The target is 4a-hydroxytetrahydrobiopterin dehydratase from Candidatus Adlerbacteria.

Target sequence: MSRMGLFYIGWTTDIGGQKICRIFEFNNFVEAVRFVNEIATITEEAWHHPDVHIFYNKVVLDLTTHDVSGVSEKDYILAGKIDEISK

Starting antibody Fv, with the heavy and light chains each numbered sequentially: VH: QVQLQHSGGGLEQPGGSLRISCAASGFTSSYYGGSWVRQAPGKGLQWVSTISGSGSSTHYADSVRGRFTVSRDTSKNMVYLQMNSLRVEDTALYYCVKLEALREFWGQGTLVTVSS VL: DIQMTQSPATLSVSPGETVTLSCRASQSISDDLAWYRHKAGQAPMILVSGASNRASGAPARFSGSGYGTEFTLTITSLQSEDFAVYYCLQSRSRQSTFGQGTKVEVK

Co-folded model of the target and the binder:
């Protein structure tokens, strides 16, 4: 789900087109850490990993593909799988 | 406790200008920006404008584009709507809307009346 | 521009009944559909987002379904606070659009 009412909560491309990022919000720190653990499994299977930043109840994920110095289809595929986990 | 406080409403003549604002308190992040929705007397809800968390992306309903400007001040947790070239059909109760912990919070609204 | 049409315009029902409200989009919006309850004198309240995801804080008696162009909101066992106007909202495009509303009133 990339919408909460009037608000887009999905993946956005940075100004330079070098990465896509999304912020996920949770009720507390435990839920945020649980989410990171859940995505770890799929990122290892894909051998493609986001940058992960945890700010208490918020998790910021950045996806990029170093081989192409920017965003690739691998990033969008992984973003979709991560979105399914956040449901 | 999350709260949205409106200010700046009132009476104006057609062609005039008015700025309405929304002060947010109790929010832990300003990542999602804000949105404005209005309701004219006897009518349904109408989306007016949305601003992104960074302030770099703004969107407007066709009926207000070119006349209204949405903006924000992140240091004060404020969202603004500058309304220029006001028309009688802009008369409405204006709600500010923000997102916190993936819940929408709506202010009580501020009344803007445009009449000659 | 995406138009949202709600039906019926008005629904007269008794407390405790189960009702279904409908919303149609002029073109596919996938699941980018939200439902709101708006009681007179109060701010609107989001009930459902993503067509079927009940919003945090919304009573469990509200459930949504649909995909593409046809969407429904079901309210089981109507309570006194449910006699209100209901709006659907699409936000698929850069232009968010509310439907015209369905008024649910006591019979």

Every structure and every change in binding described here was computed, not measured.

The first mutant combined heavy S29H in CDR-H1 with heavy A101L in CDR-H3. Ser29 had only grazed the target's Glu25 and Lys58, while Ala101 had hydrogen-bonded through its backbone to target Glu25. The pair was predicted to boost binding greatly and became the running best. His29 lay against target Ile23, and Leu101 traded the hydrogen bond for contact with target Phe55 and Lys58. Larger side chains probably covered more nonpolar surface on these strands, though the credit cannot be divided.

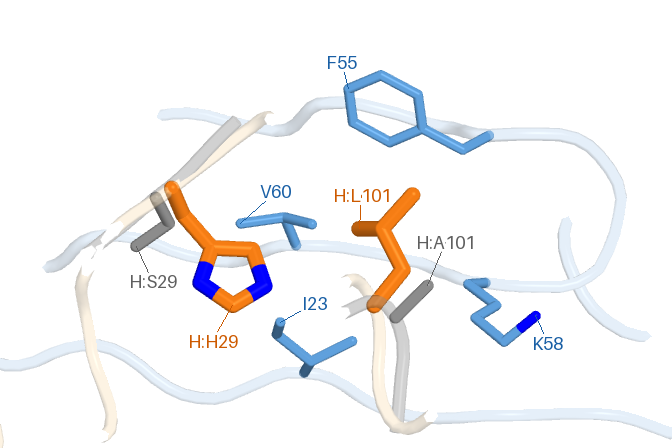
Heavy A101L and S29H near target Ile23, Phe55 and Lys58, with the old binder laid onto the new pose, old side chains gray, new ones orange and target residues blue. Here and below, any dashes link polar atoms that lie close in one sampled model; the text counts only contacts that most of the models share.

Next came heavy L102V in CDR-H3 and light S49D in the framework. Leu102 had nestled among the target's Met4, Ile9 and Ile23, and Ser49 had touched target Met4. This mutant was far inferior by the score and was dropped. Val102 kept target Ile23 but otherwise met Glu25 and Lys58, while Asp49 stayed beside Met4. The shorter valine may have left a hydrophobic hollow unfilled, and a charge is an unlikely partner for methionine.

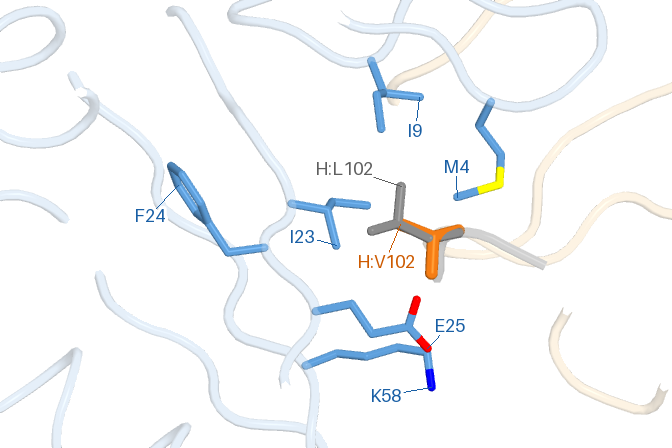
Heavy L102V with target Met4, Ile9, Ile23, Glu25 and Lys58.

Heavy Y31F was paired with heavy S54N in CDR-H2. Tyr31 had rested on the target's Cys21, Ile23 and Val60 and hydrogen-bonded to its Asp62, while Ser54 had skimmed the target loop from Thr13 to Ile15. The replacements were predicted to improve binding, and both entered the running best. Phe31 kept the nonpolar contacts without the hydrogen bond, and Asn54 remained peripheral. Perhaps the ring mattered more than the hydroxyl, which must shed water to bind, but the contacts show no clear source of the gain.

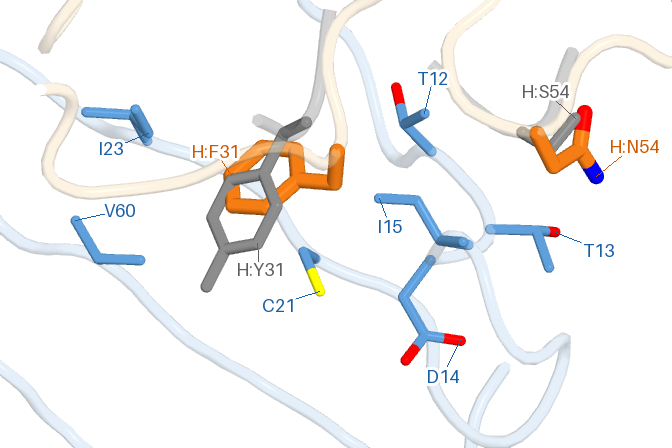
Heavy Y31F and S54N with target Thr13, Asp14, Ile15, Cys21, Ile23 and Val60.

Heavy S30L and G34N altered CDR-H1, where Ser30 had brushed target Ile15 and Gly34 had hardly reached target Phe7. The mutant was superior by the score and took over as the running best. Leu30 settled against target Ile15, while Asn34 still made little contact. Elsewhere, heavy Tyr32 reached target Thr12 and light Phe98 reached target Leu6. The leucine's hydrophobic contact is a plausible contributor, although the asparagine could have helped by shaping the loop.

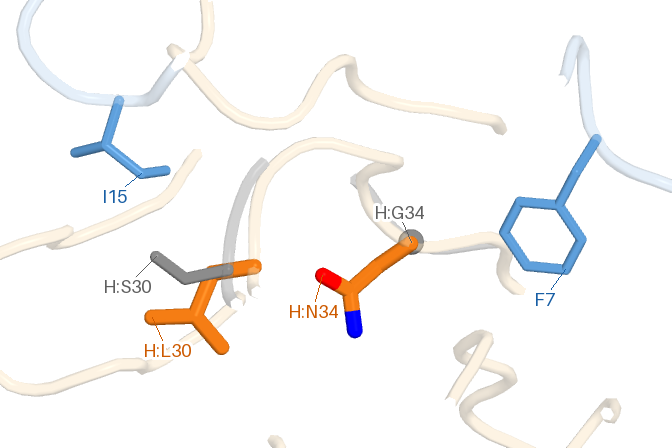
Heavy S30L and G34N with target Phe7 and Ile15.

The following mutant carried heavy T28A and E104Q. Thr28 had leaned on target Phe55, and Glu104, in CDR-H3, had touched target Phe7 while hydrogen-bonding to the backbone of target Leu6. Together they were predicted to impair binding severely, so neither was kept. Ala28 had no lasting contact, and Gln104 bonded to the backbone of target Met4 instead. Heavy Tyr32 also lost its hydrogen bond to the backbone of target Ile9. Glutamate's charge may hold the Leu6 backbone better than an amide can, but losing the threonine could also have mattered.

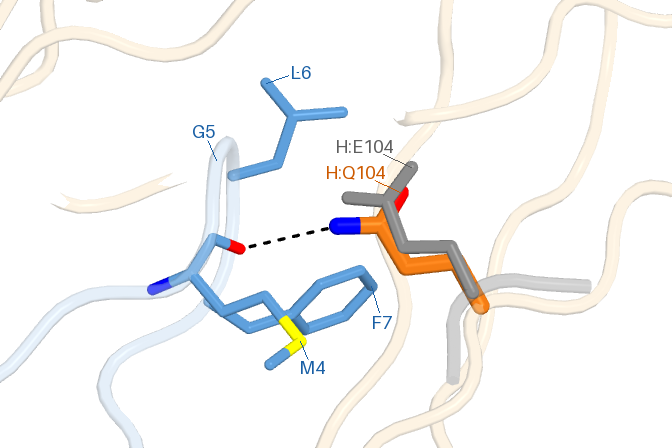
Heavy E104Q with target Met4, Gly5, Leu6 and Phe7.

Heavy L101I and L102S changed neighboring leucines, one against the target's Phe55 and Lys58 and the other against its Met4, Ile9 and Ile23. The result was much inferior by the score, leaving the running best in place. Ile101 left target Phe55 for Ile23 and Glu25, keeping Lys58, and Ser102 made only glancing contact. Leucine's reach and shape seem to suit both sites, and a small polar serine would do little to cover the hydrophobic one.

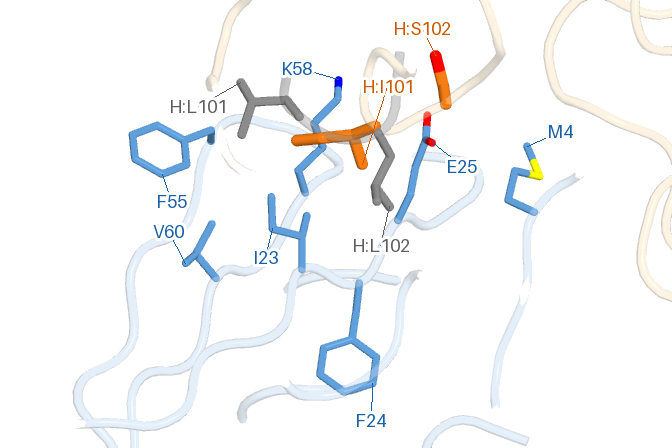
Heavy L101I and L102S with target Met4, Ile23, Glu25, Phe55 and Lys58.

With heavy F31R and S35I, the residues replaced were the ring on target Cys21, Ile23 and Val60 and a CDR-H1 serine beside target Leu6. A large drop in binding was predicted, and the mutant was set aside. Arg31 formed a salt bridge with target Asp62, but approached the like charge of Lys19 and gave up Ile23 and Val60. Ile35 touched target Leu6 and Phe7, while heavy Glu104 lost its bond to the Leu6 backbone. The salt bridge apparently could not offset the lost packing, and isoleucine may have crowded its site.

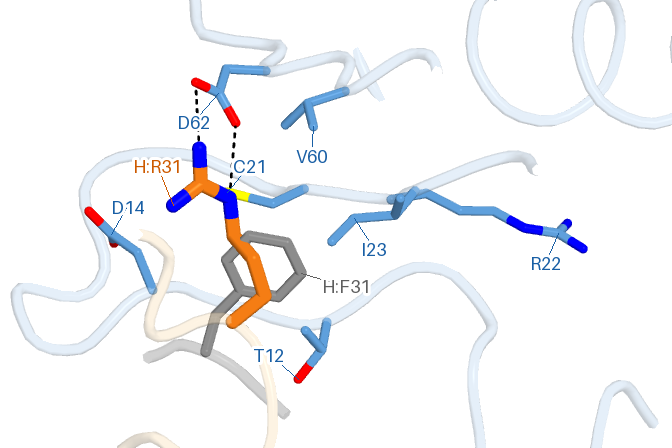
Heavy F31R with target Cys21, Ile23, Val60 and Asp62.

Heavy F31Y restored the hydroxyl over the target's Cys21, Ile23 and Val60, while heavy L99F enlarged a CDR-H3 residue that had touched target Phe7. This combination was predicted to diminish binding sharply and was not retained. Tyr31 regained its hydrogen bond to target Asp62 but left Ile23. Phe99 spread across target Met4, Phe7 and Ile9, and heavy Tyr32 and Leu102 both lost Ile9. Since Tyr31 had been tolerated earlier, the likelier problem was the new ring displacing its neighbors.

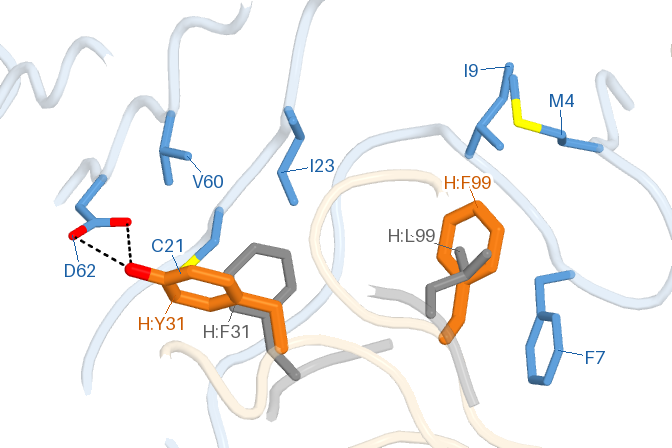
Heavy F31Y and L99F with target Met4, Phe7, Ile9, Cys21, Val60 and Asp62.

Heavy N54S and L101G removed an asparagine that by now lay against target Ile15 and the leucine on target Phe55 and Lys58. By the score, the mutant was inferior to the running best, which stood. Both new residues had only faint contact with the target. The lost packing could explain the decline, and glycine may also have loosened CDR-H3.

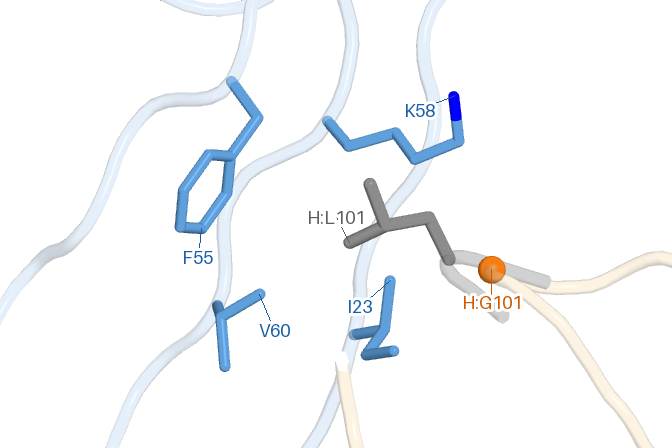
Heavy L101G with target Ile23, Phe55, Lys58 and Val60.

Heavy F31Y then appeared with light L89G in CDR-L3. Phe31 had covered the target's Cys21, Ile23 and Val60, and Leu89 had pressed against its Gly5 and Leu6. These replacements were predicted to impair binding heavily and were discarded. The complex could not be modelled reliably, so no new contacts can be assigned. Tyr31 had allowed a defined interface before, which casts more suspicion on removing the leucine beside target Leu6.

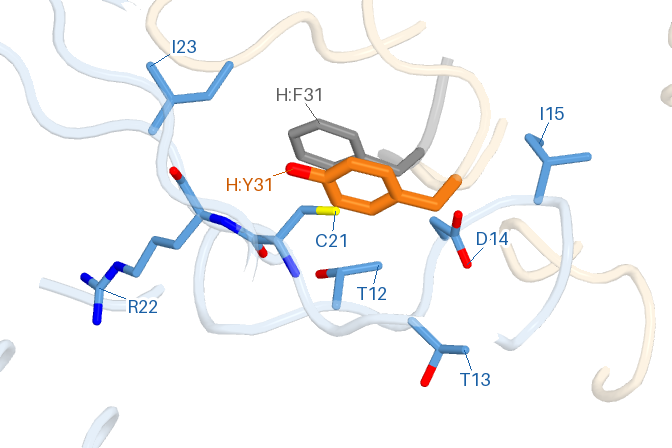
Heavy F31Y, laid onto the earlier design's pose, with target Asp14, Cys21, Arg22 and Ile23.

Light D32E and L89A lengthened a CDR-L1 residue that had just brushed target Arg3 and shortened the leucine on target Gly5 and Leu6. The mutant proved far inferior by the score and went no further. Glu32 stayed on the fringe, and Ala89 held no stable contact. Heavy Ser35 and Val37 lost target Leu6, and light Ser91 lost its bond to the backbone of target Gly5. Light Leu89 therefore seems to help seat this loop between the antibody chains.

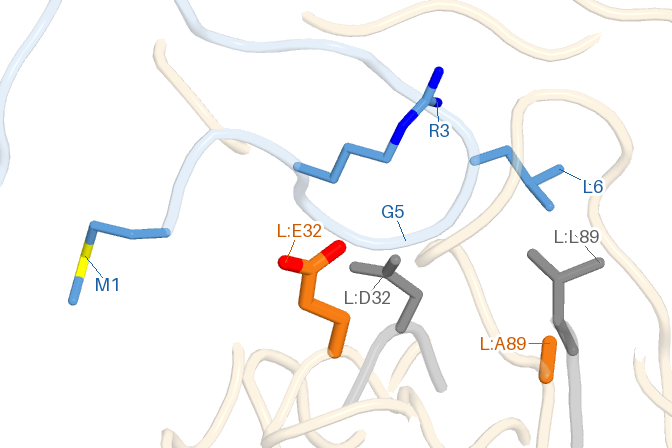
Light L89A and D32E with target Met1, Arg3, Gly5 and Leu6.

Heavy L30E was combined with light S91V in CDR-L3. Leu30 had touched target Ile15, and Ser91 had hydrogen-bonded to target Arg3 and the backbone of Gly5. Predicted binding was essentially unchanged, and the running best was kept. Glu30 scarcely met target Ile15, while Val91 lay against target Arg3 without either bond. Light Ser49 gained hydrogen bonds to the backbone of target Arg3 and Gly5, which may have compensated. Neither original side chain appeared indispensable.

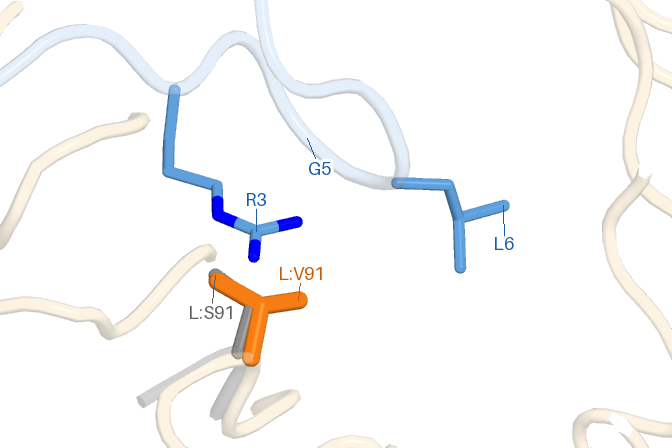
Light S91V with target Arg3, Gly5 and Leu6.

In another mutant, heavy F31E replaced the ring on target Cys21, Ile23 and Val60, and light L89I reshaped the leucine on target Gly5 and Leu6. They were predicted to diminish binding greatly, and both were abandoned. Glu31 found no consistent partner, Ile89 kept only target Leu6, and heavy Tyr32 lost its bonds to the backbone of target Ile9 and Ile23. A carboxylate probably suits this nonpolar patch poorly, especially with target Asp62 nearby.

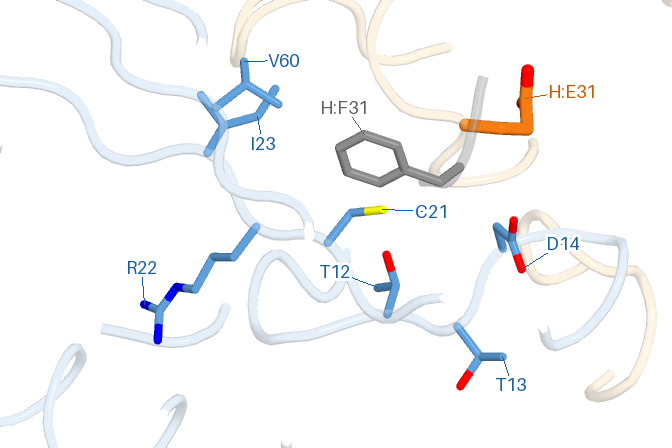
Heavy F31E with target Asp14, Cys21, Ile23 and Val60.

Heavy F31I and light S91A changed the same ring and the serine bonded to target Arg3 and Gly5. This mutant was inferior by the score and was not adopted. Ile31 held target Cys21 and Ile23 but missed Val60. Ala91 kept its backbone bond to target Arg3 and lost the bond to Gly5. Because valine had been tolerated at light 91, isoleucine's shorter reach is the more tempting explanation, though it was not tested alone.

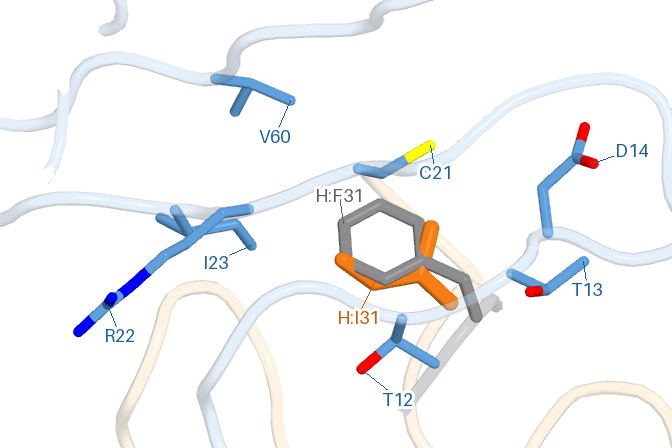
Heavy F31I with target Cys21, Ile23 and Val60.

Heavy S35A and G53K replaced the serine beside target Leu6 and a CDR-H2 glycine that had grazed target Ile15. The prediction was that binding would be badly impaired, so the running best remained. Ala35 touched target Leu6 and Phe7, while Lys53 only skimmed target Cys21. Heavy Thr28, Phe31 and Tyr32 all lost contacts. A long lysine may have pushed CDR-H1 out of place, although the serine's hydroxyl could also have had a structural role.

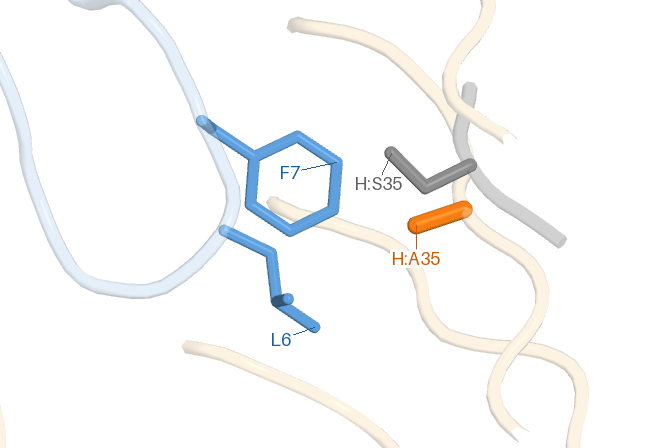
Heavy S35A with target Leu6 and Phe7.

Heavy E104N and light L89I both altered residues around target Leu6. Glu104 had bonded to its backbone and touched target Phe7, while Leu89 had met it and target Gly5. The mutant was vastly inferior by the score and was rejected. No trustworthy model of the complex emerged, so the cause is uncertain, but disturbing both chains' hold on this loop may have unseated it.

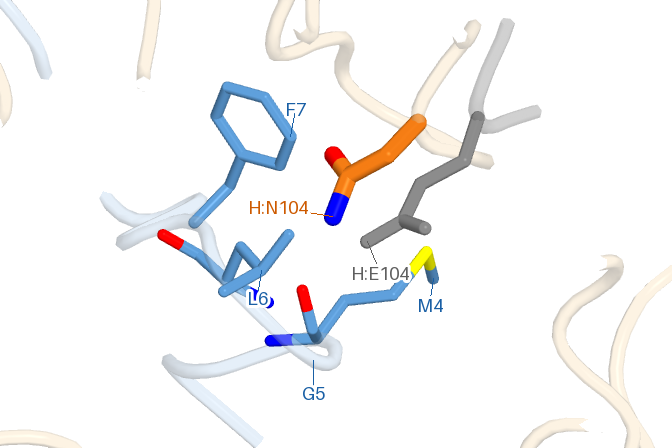
Heavy E104N, laid onto the earlier design's pose, with target Met4, Gly5, Leu6 and Phe7.

The best design overall was the fourth mutant, carrying heavy S29H, S30L, Y31F, G34N, S54N and A101L with an unchanged light chain. Its interface was modelled with confidence, and it was far superior to the start by the score.

Final sequence: VH: QVQLQHSGGGLEQPGGSLRISCAASGFTHLFYGNSWVRQAPGKGLQWVSTISGNGSSTHYADSVRGRFTVSRDTSKNMVYLQMNSLRVEDTALYYCVKLELLREFWGQGTLVTVSS VL: DIQMTQSPATLSVSPGETVTLSCRASQSISDDLAWYRHKAGQAPMILVSGASNRASGAPARFSGSGYGTEFTLTITSLQSEDFAVYYCLQSRSRQSTFGQGTKVEVK

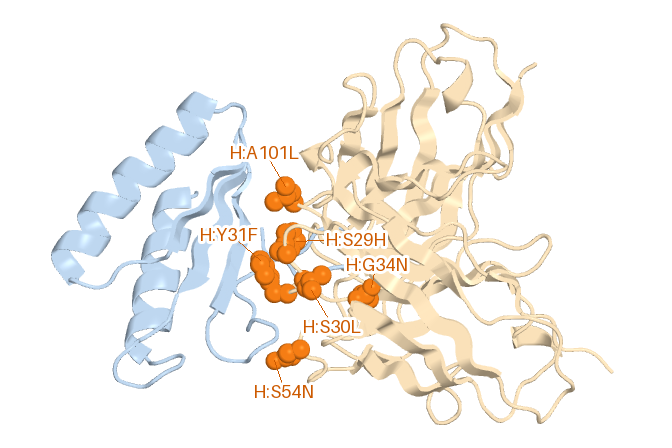
The whole final complex, with the target pale blue, the binder pale orange and side chains that differ from the start as orange spheres.

The predictions favor a binder that encloses the target's N-terminal loop and covers the neighboring strands with nonpolar side chains. Target Leu6 sat among heavy Ser35, Val37, Trp47, Val97 and Trp106 and light Leu89 and Phe98, with heavy Glu104 bonded to its backbone. Heavy Tyr32 bridged loop and strand through the backbone of target Ile9 and Ile23. On the heavy chain, the favored residues were phenylalanine at 31 for target Cys21, Ile23 and Val60, histidine at 29 for Ile23, leucine at 101 for Phe55 and Lys58, and leucine at 102 for Met4, Ile9 and Ile23. Heavy 30 and light 91 looked more forgiving.

Because replacements always came in pairs, each positional lesson is an inference. The predictions argue against charge at heavy 31, extra bulk at heavy 53 or 99, an amide in place of heavy Glu104, and smaller or beta-branched substitutes for the leucines at heavy 101, heavy 102 and light 89.